A methionine on a helix of the target, a putative 5-carboxymethyl-2-hydroxymuconate delta-isomerase from Microscilla, offers a nonpolar surface among charged side chains and stretches of accessible backbone. A 73-residue minibinder faces this site with its second and third helices. Every structure and every verdict on binding here comes from computation, with nothing measured.

Target sequence: MPHFVIECNQSIIERKKPEEVVQAVFDVANASGLFDVQNIKVRLNPYQYYLTANTQADFIHVFARIMEGRTTEMKSILAKKITACLVEMFPNVASVSVDVSDLEKATYCNKRMLS

Starting binder: GLTLAEEFEELAKEFGDSNAEGQLRFLRNEAEEEAARRGIKSEAGKRAILERLVERNLPEALEELRRRRRRNQ

This is the structural model for those sequences.
Amino acid sequence: MPHFVIECNQSIIERKKPEEVVQAVFDVANASGLFDVQNIKVRLNPYQYYLTANTQADFIHVFARIMEGRTTEMKSILAKKITACLVEMFPNVASVSVDVSDLEKATYCNKRMLS
Amino acid sequence: GLTLAEEFEELAKEFGDSNAEGQLRFLRNEAEEEAARRGIKSEAGKRAILERLVERNLPEALEELRRRRRRNQ
């Protein structure tokens, strides 16, 4: 059930294969121990049209949506680990950020829940 | 007796609570990283770090698991 959506501008994936970026975020999430590996979902969406600081400076942002019930401290640590991973891969990109938010149990649904 | 981490693990396994199991794994990983940063190599020192992390992060989750066990007895 955890979902990690990587957003970036097109030139990011021209410098690193998108598969490597997706795999790196997957590996951080898996190594955290918070999730069963079969439930981790990561995808990347590159943007052609964007502004960062009123220019076309590079950006990377990750939306991480995880099932509710983890503490603020745990979510903060997870966000820092993902951010650190991306900063290491892209040391010259100034705008790197991660947002961790809860999936509400009552409003989240997947295929297994319908059986 | 059991440490807080050991009790939490036992209860999480008893109820098949995969989210609780994941939270404990996460804190075990954090305890190992903190021990490495502080140069703490003893198992007793690592256990103490983990106990503080569990006490800080999981007190409500542990109490809910304890209530759940009591309801089943």
């Amino acid at each position: 059930m955890p979902h990690f959506v990587i957003e970036c501008n097109q030139s990011i994936i021209e410098r690193k294969k998108p598969e490597e970026v997706v795999q790196a975020v997957f590996d951080v999430a898996n190594a955290s121990g918070l999730f069963d590996v079969q439930n981790i979902k990561v995808r990347l969406n590159p943007y052609q049209y964007y502004l960062t600081a009123n220019t076309q400076a590079d950006f990377i942002h990750v939306f991480a949506r995880i099932m509710e019930g983890r503490t603020t401290e745990m979510k903060s640590i997870l966000a820092k680990k993902i951010t650190a991973c991306l900063v290491e891969m892209f040391p010259n990109v100034a705008s790197v950020s991660v947002d961790v938010s809860d999936l509400e149990k009552a409003t989240y649904c997947n295929k297994r829940m319908l059986s | 007796g059991l440490t807080l981490a050991e009790e939490f693990e036992e209860l999480a396994k008893e109820f098949g609570d995969s989210n609780a199991e994941g939270q404990l794994r996460f804190l075990r990983n954090e305890a190992e990283e903190e021990a490495a940063r502080r140069g703490i190599k003893s198992e007793a020192g690592k256990r103490a770090i983990l106990e503080r992390l569990v006490e800080r992060n999981l007190p409500e989750a542990l109490e809910e698991l304890r209530r759940r066990r009591r309801r089943n007895q």

That methionine is the target's M74. Each variant makes one change to the parent, the best design so far, and is compared with it.

Q: Briefly, what does Q23→M, in the binder's second helix, do for binding?

A: It improves predicted binding, and this variant becomes the parent. Glutamine hydrogen-bonds to the backbone of target G69 and rests against M74. Methionine gives up that bond but lies against both R70 and M74 of the target, while binder N19 gains contact with R70. The added packing seems to outweigh the lost bond.

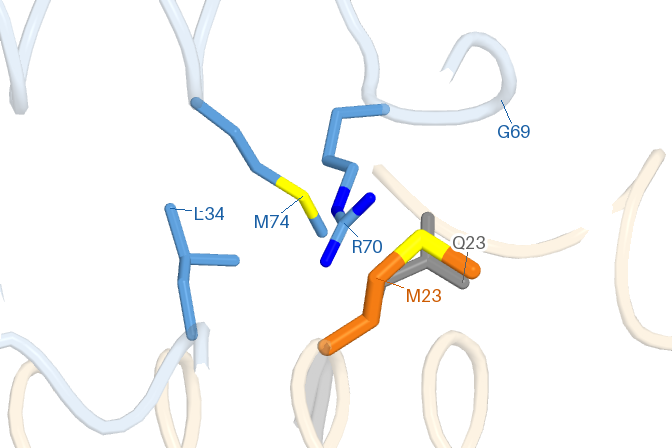
Q23→M is shown near target G69, R70 and M74, with the old side chain gray, the new one orange and target residues blue. These views use one predicted model apiece and draw its polar contacts as dashes; only those that persist from model to model count as bonds in the text.

Q: Does N19→D, in the same helix, damage binding?

A: It doesn't; predicted binding improves, and the change is kept. Asparagine touches target M67 and R70 and hydrogen-bonds to R70. Aspartate loses the M67 contact but forms a salt bridge with R70, suggesting that this arginine prefers a charged partner.

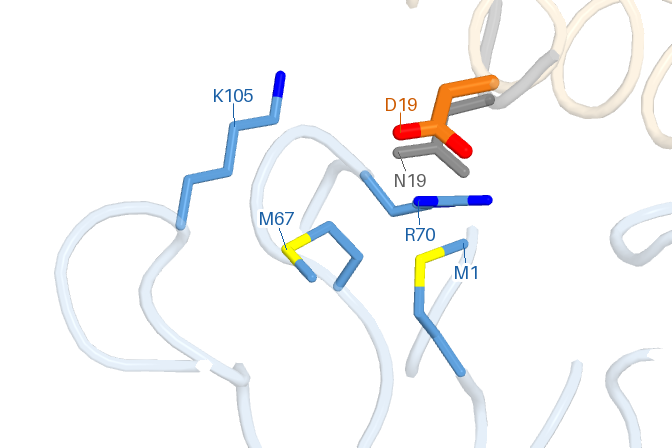
N19→D is shown near target M67 and R70.

Q: Could you say whether D19→S is a favourable change?

A: No, it is predicted to be unfavourable. Serine only grazes target R70. Short and neutral, it replaces neither the packing nor the salt bridge of aspartate, which probably explains the decline.

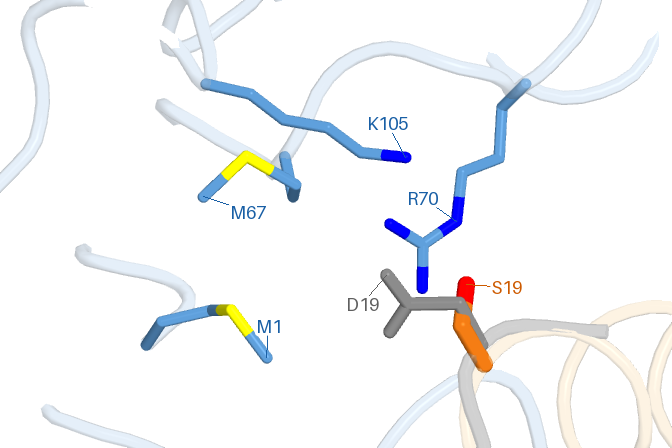
D19→S is shown near target M67 and R70.

Q: What about K41→R, in a binder loop?

A: It impairs predicted binding. Both side chains are positive and neither keeps in touch with the target, so the contacts do not explain this result.

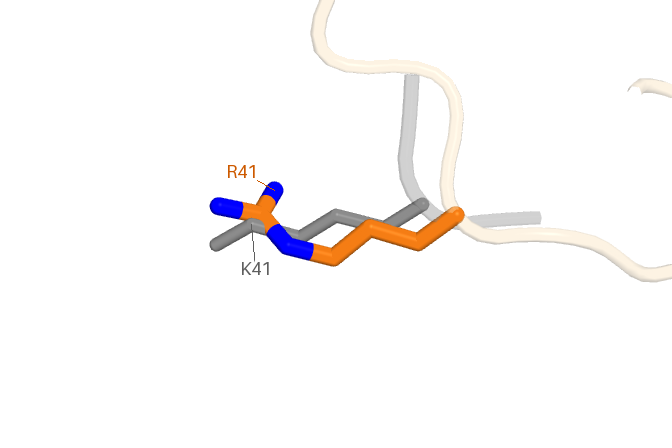
K41→R is shown with no target residue close enough to draw.

Q: Does R25→Q, in the second helix, harm binding?

A: It does; modelled binding suffers. Arginine lies against target G33, hydrogen-bonds to its backbone and forms a salt bridge with D36. Glutamine merely brushes G33, apparently lacking the reach and charge to hold this loop.

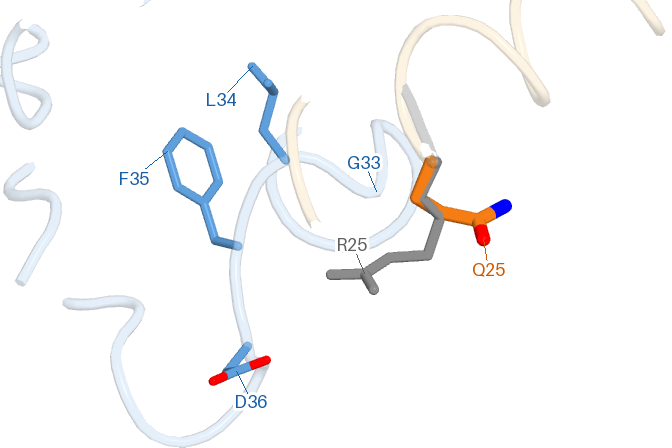
R25→Q is shown beside target G33 through D36.

Q: Would you call L27→A, also in the second helix, favourable?

A: No, the prediction is strongly unfavourable. Leucine presses on target M74, whereas alanine makes no lasting contact. Binder N57 also loses its hydrogen bonds to target T71 and E73, and its packing against E73. Leucine may therefore both cover the methionine and help seat the neighbouring helix.

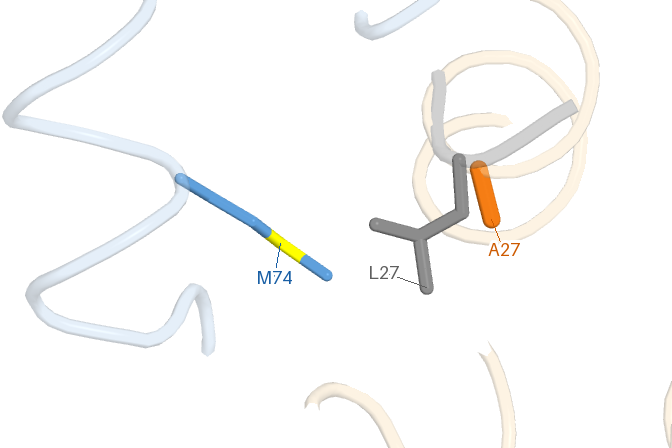
L27→A is shown with target M74.

Q: In short, how does R25→K affect binding?

A: It impairs it in the prediction. Lysine retains the positive charge and the contact with target G33, but makes neither the backbone hydrogen bond nor the salt bridge to target D36. Taken with the glutamine variant, this suggests that the loop suits arginine's long, forked side chain, which can engage several partners at once.

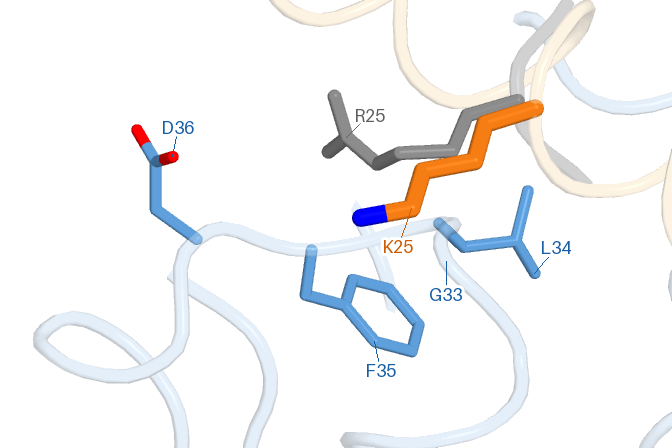
R25→K is shown beside target G33 through D36.

Q: Does V54→A, in the binder's third helix, damage binding?

A: It doesn't; computed binding improves, and A54 joins M23 and D19 in the parent. Neither valine nor alanine has a lasting target contact, and binder L58 loses its contact with target M74. A smaller side chain might let the helices settle differently, but the contacts leave the gain unexplained.

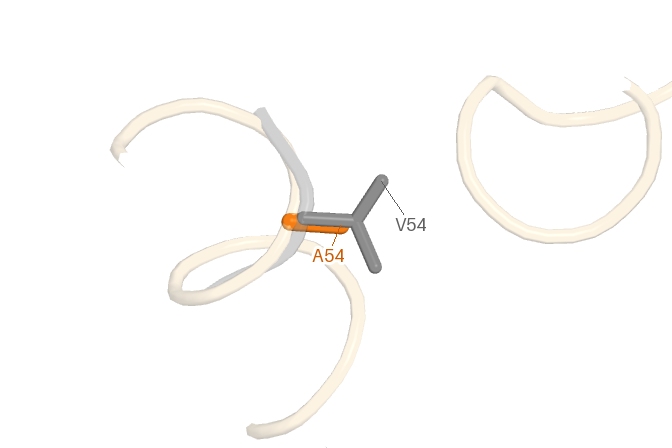
V54→A is shown with no target residue close enough to draw.

Q: Is D19→L a favourable change?

A: No, it is modelled as unfavourable. Leucine touches target M67 and R70 but cannot form the salt bridge. Aspartate thus outperforms asparagine, serine and leucine, which points to negative charge as the useful property here.

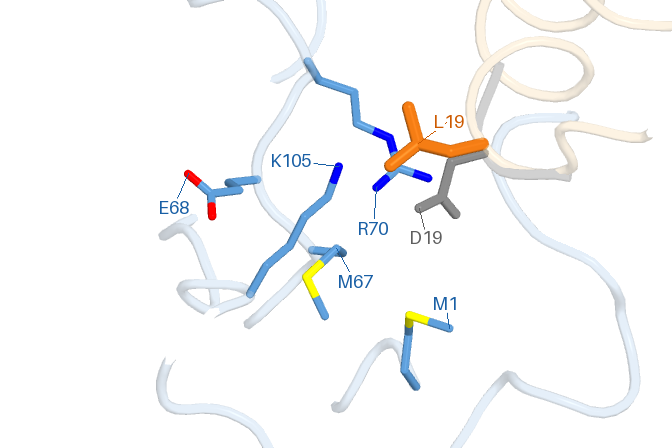
D19→L is shown near target M67, E68 and R70.

Q: What does E33→R, in the second helix, do for binding?

A: It impairs predicted binding. Glutamate forms a salt bridge with target K81, while arginine puts a positive charge beside that lysine. Trading attraction for repulsion is the likely cost.

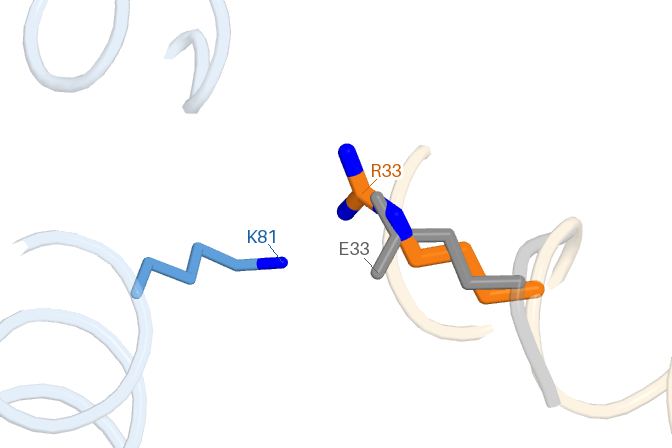
E33→R is shown with target K81.

Q: Does L58→Y, in the third helix, hurt binding?

A: It does; predicted binding suffers greatly. In this parent leucine has no persistent target contact, and tyrosine gains none, so the contacts give no explanation. The larger ring might disturb the binder's own packing.

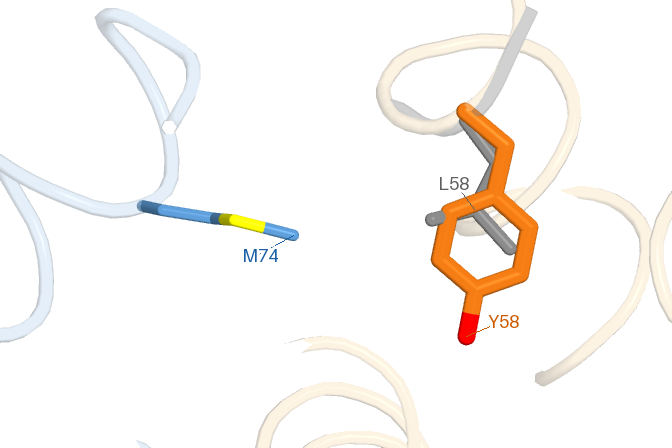
L58→Y is shown with target M74.

Q: Would you expect N57→M, next door, to be favourable?

A: No, it is computed to be unfavourable. Asparagine touches target T71, E73 and M74 and hydrogen-bonds to the first two. Methionine still meets E73 and M74 but loses T71 and the hydrogen bonds. This part of the site appears to want a polar partner.

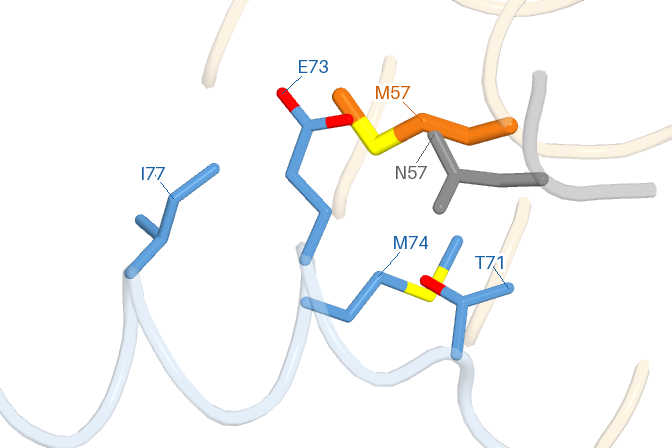
N57→M is shown near target T71, E73 and M74.

Q: Briefly, what of F26→K, in the second helix?

A: It severely impairs predicted binding. Phenylalanine nestles among target S32, L34, M74 and I77. With lysine, the binder cannot be placed reliably, so its new contacts are unknown. Presumably this largely nonpolar patch accommodates a ring far better than a charge that prefers water.

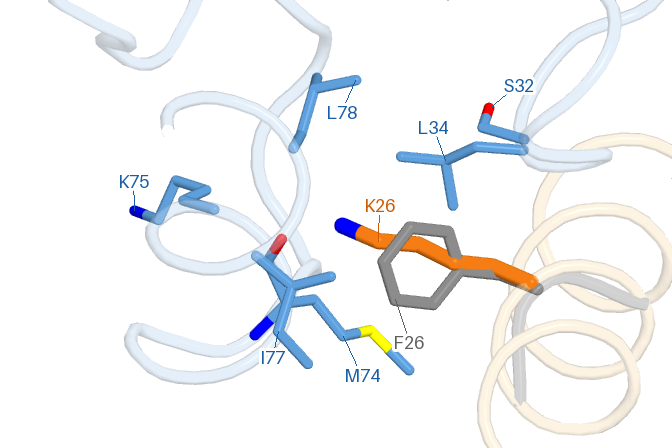
F26→K is laid onto the parent's pose, near target S32, L34, M74 and I77.

Q: Does N29→D, a turn further along, damage binding?

A: It does; modelled binding suffers. Asparagine hydrogen-bonds to the backbone of target A31 and S32, while aspartate holds no stable contact, probably because its side chain cannot donate to backbone carbonyls. Elsewhere, binder F26 gains contact with target L78, but binder D19 and M23 both lose hold of target R70, salt bridge included.

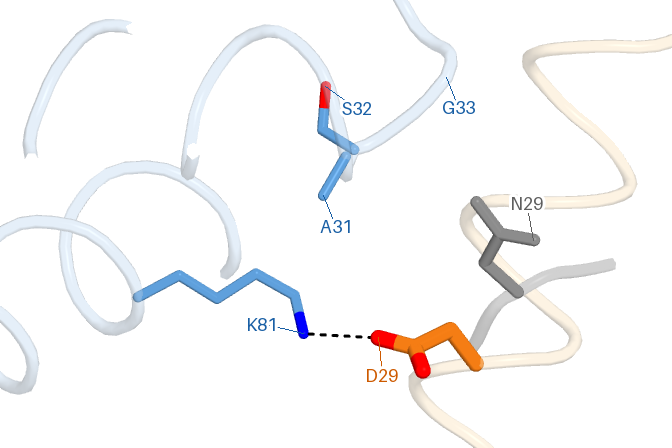
N29→D is shown near target A31, S32 and G33.

Q: Could you say whether L53→F, in the third helix, is favourable?

A: It is predicted to be about neutral, and the parent keeps leucine. Either side chain only skims target E73, so the ring seems to find little extra to engage.

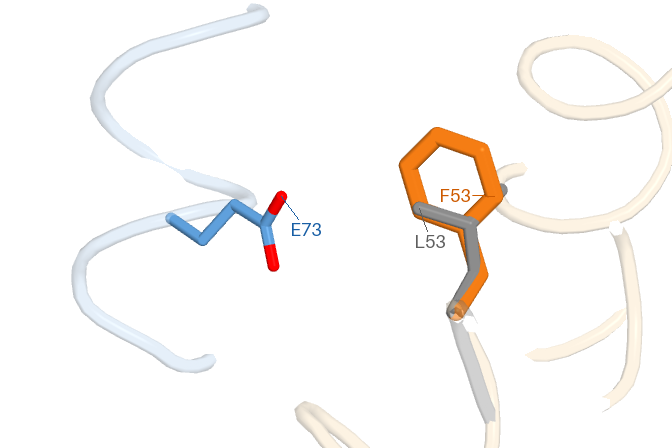
L53→F is shown with target E73.

Q: How does E30→H, in the second helix, affect binding?

A: It has essentially no predicted effect, and glutamate stays. Histidine loses the salt bridge to target K81 but still rests against target I77. Packing may matter more than charge here, perhaps because binder E33 also pairs with that lysine.

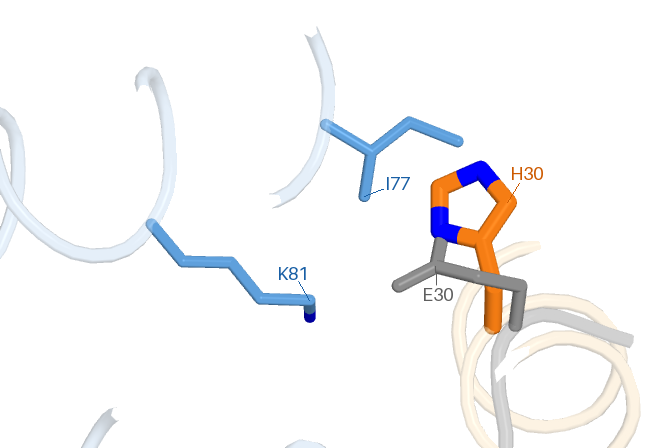
E30→H is shown with target I77 and K81.

Q: Does G22→A, in the same helix, harm binding?

A: It does; predicted binding suffers. Glycine lightly brushes target G33 and L34, and alanine makes firmer contact with L34. However, binder D19 and M23 stop packing against target R70, and binder R25 loses its salt bridge to target D36. Even a methyl group may be enough to nudge these neighbours out of place.

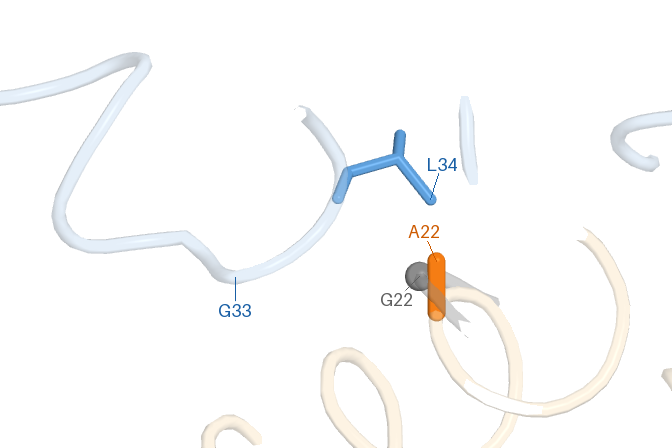
G22→A is shown with target G33 and L34.

The best design overall carries Q23→M, N19→D and V54→A. Its predicted binding is far better than the starting binder's, and its interface is modelled with confidence.

Final binder: GLTLAEEFEELAKEFGDSDAEGMLRFLRNEAEEEAARRGIKSEAGKRAILERLAERNLPEALEELRRRRRRNQ

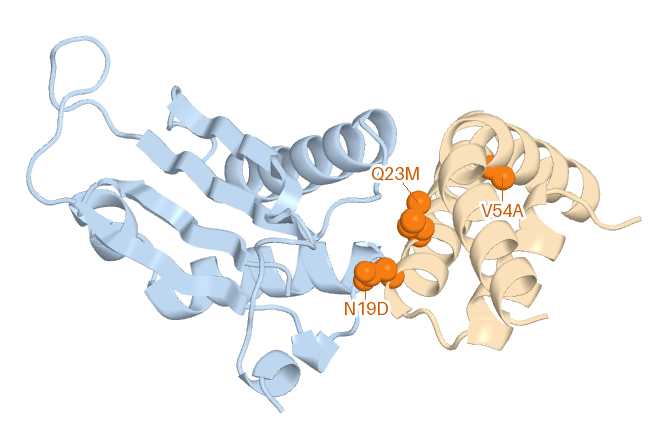
The whole final complex is shown with the target pale blue, the binder pale orange and side chains that differ from the start as orange spheres.

What, then, does this target want? The predictions favour a nonpolar centre, with binder M23, F26 and L27 gathered around target M74 and the aromatic ring also reaching target L34 and I77. Around it they favour matched charges: binder D19 for target R70, binder E33 for target K81, and specifically arginine at binder position 25 for target G33 and D36. Asparagine suits binder positions 29 and 57, the first hydrogen-bonding to the backbone of target A31 and S32, the second to target T71 and E73.

Small residues fare better at two binder positions, glycine at 22 and alanine at 54, while position 30 tolerates histidine and 53 phenylalanine. The predictions discourage trimming or charging the nonpolar centre, putting a positive charge beside target K81, giving up the hydrogen bonds of binder R25, N29 and N57, and adding bulk at binder positions 22 or 58.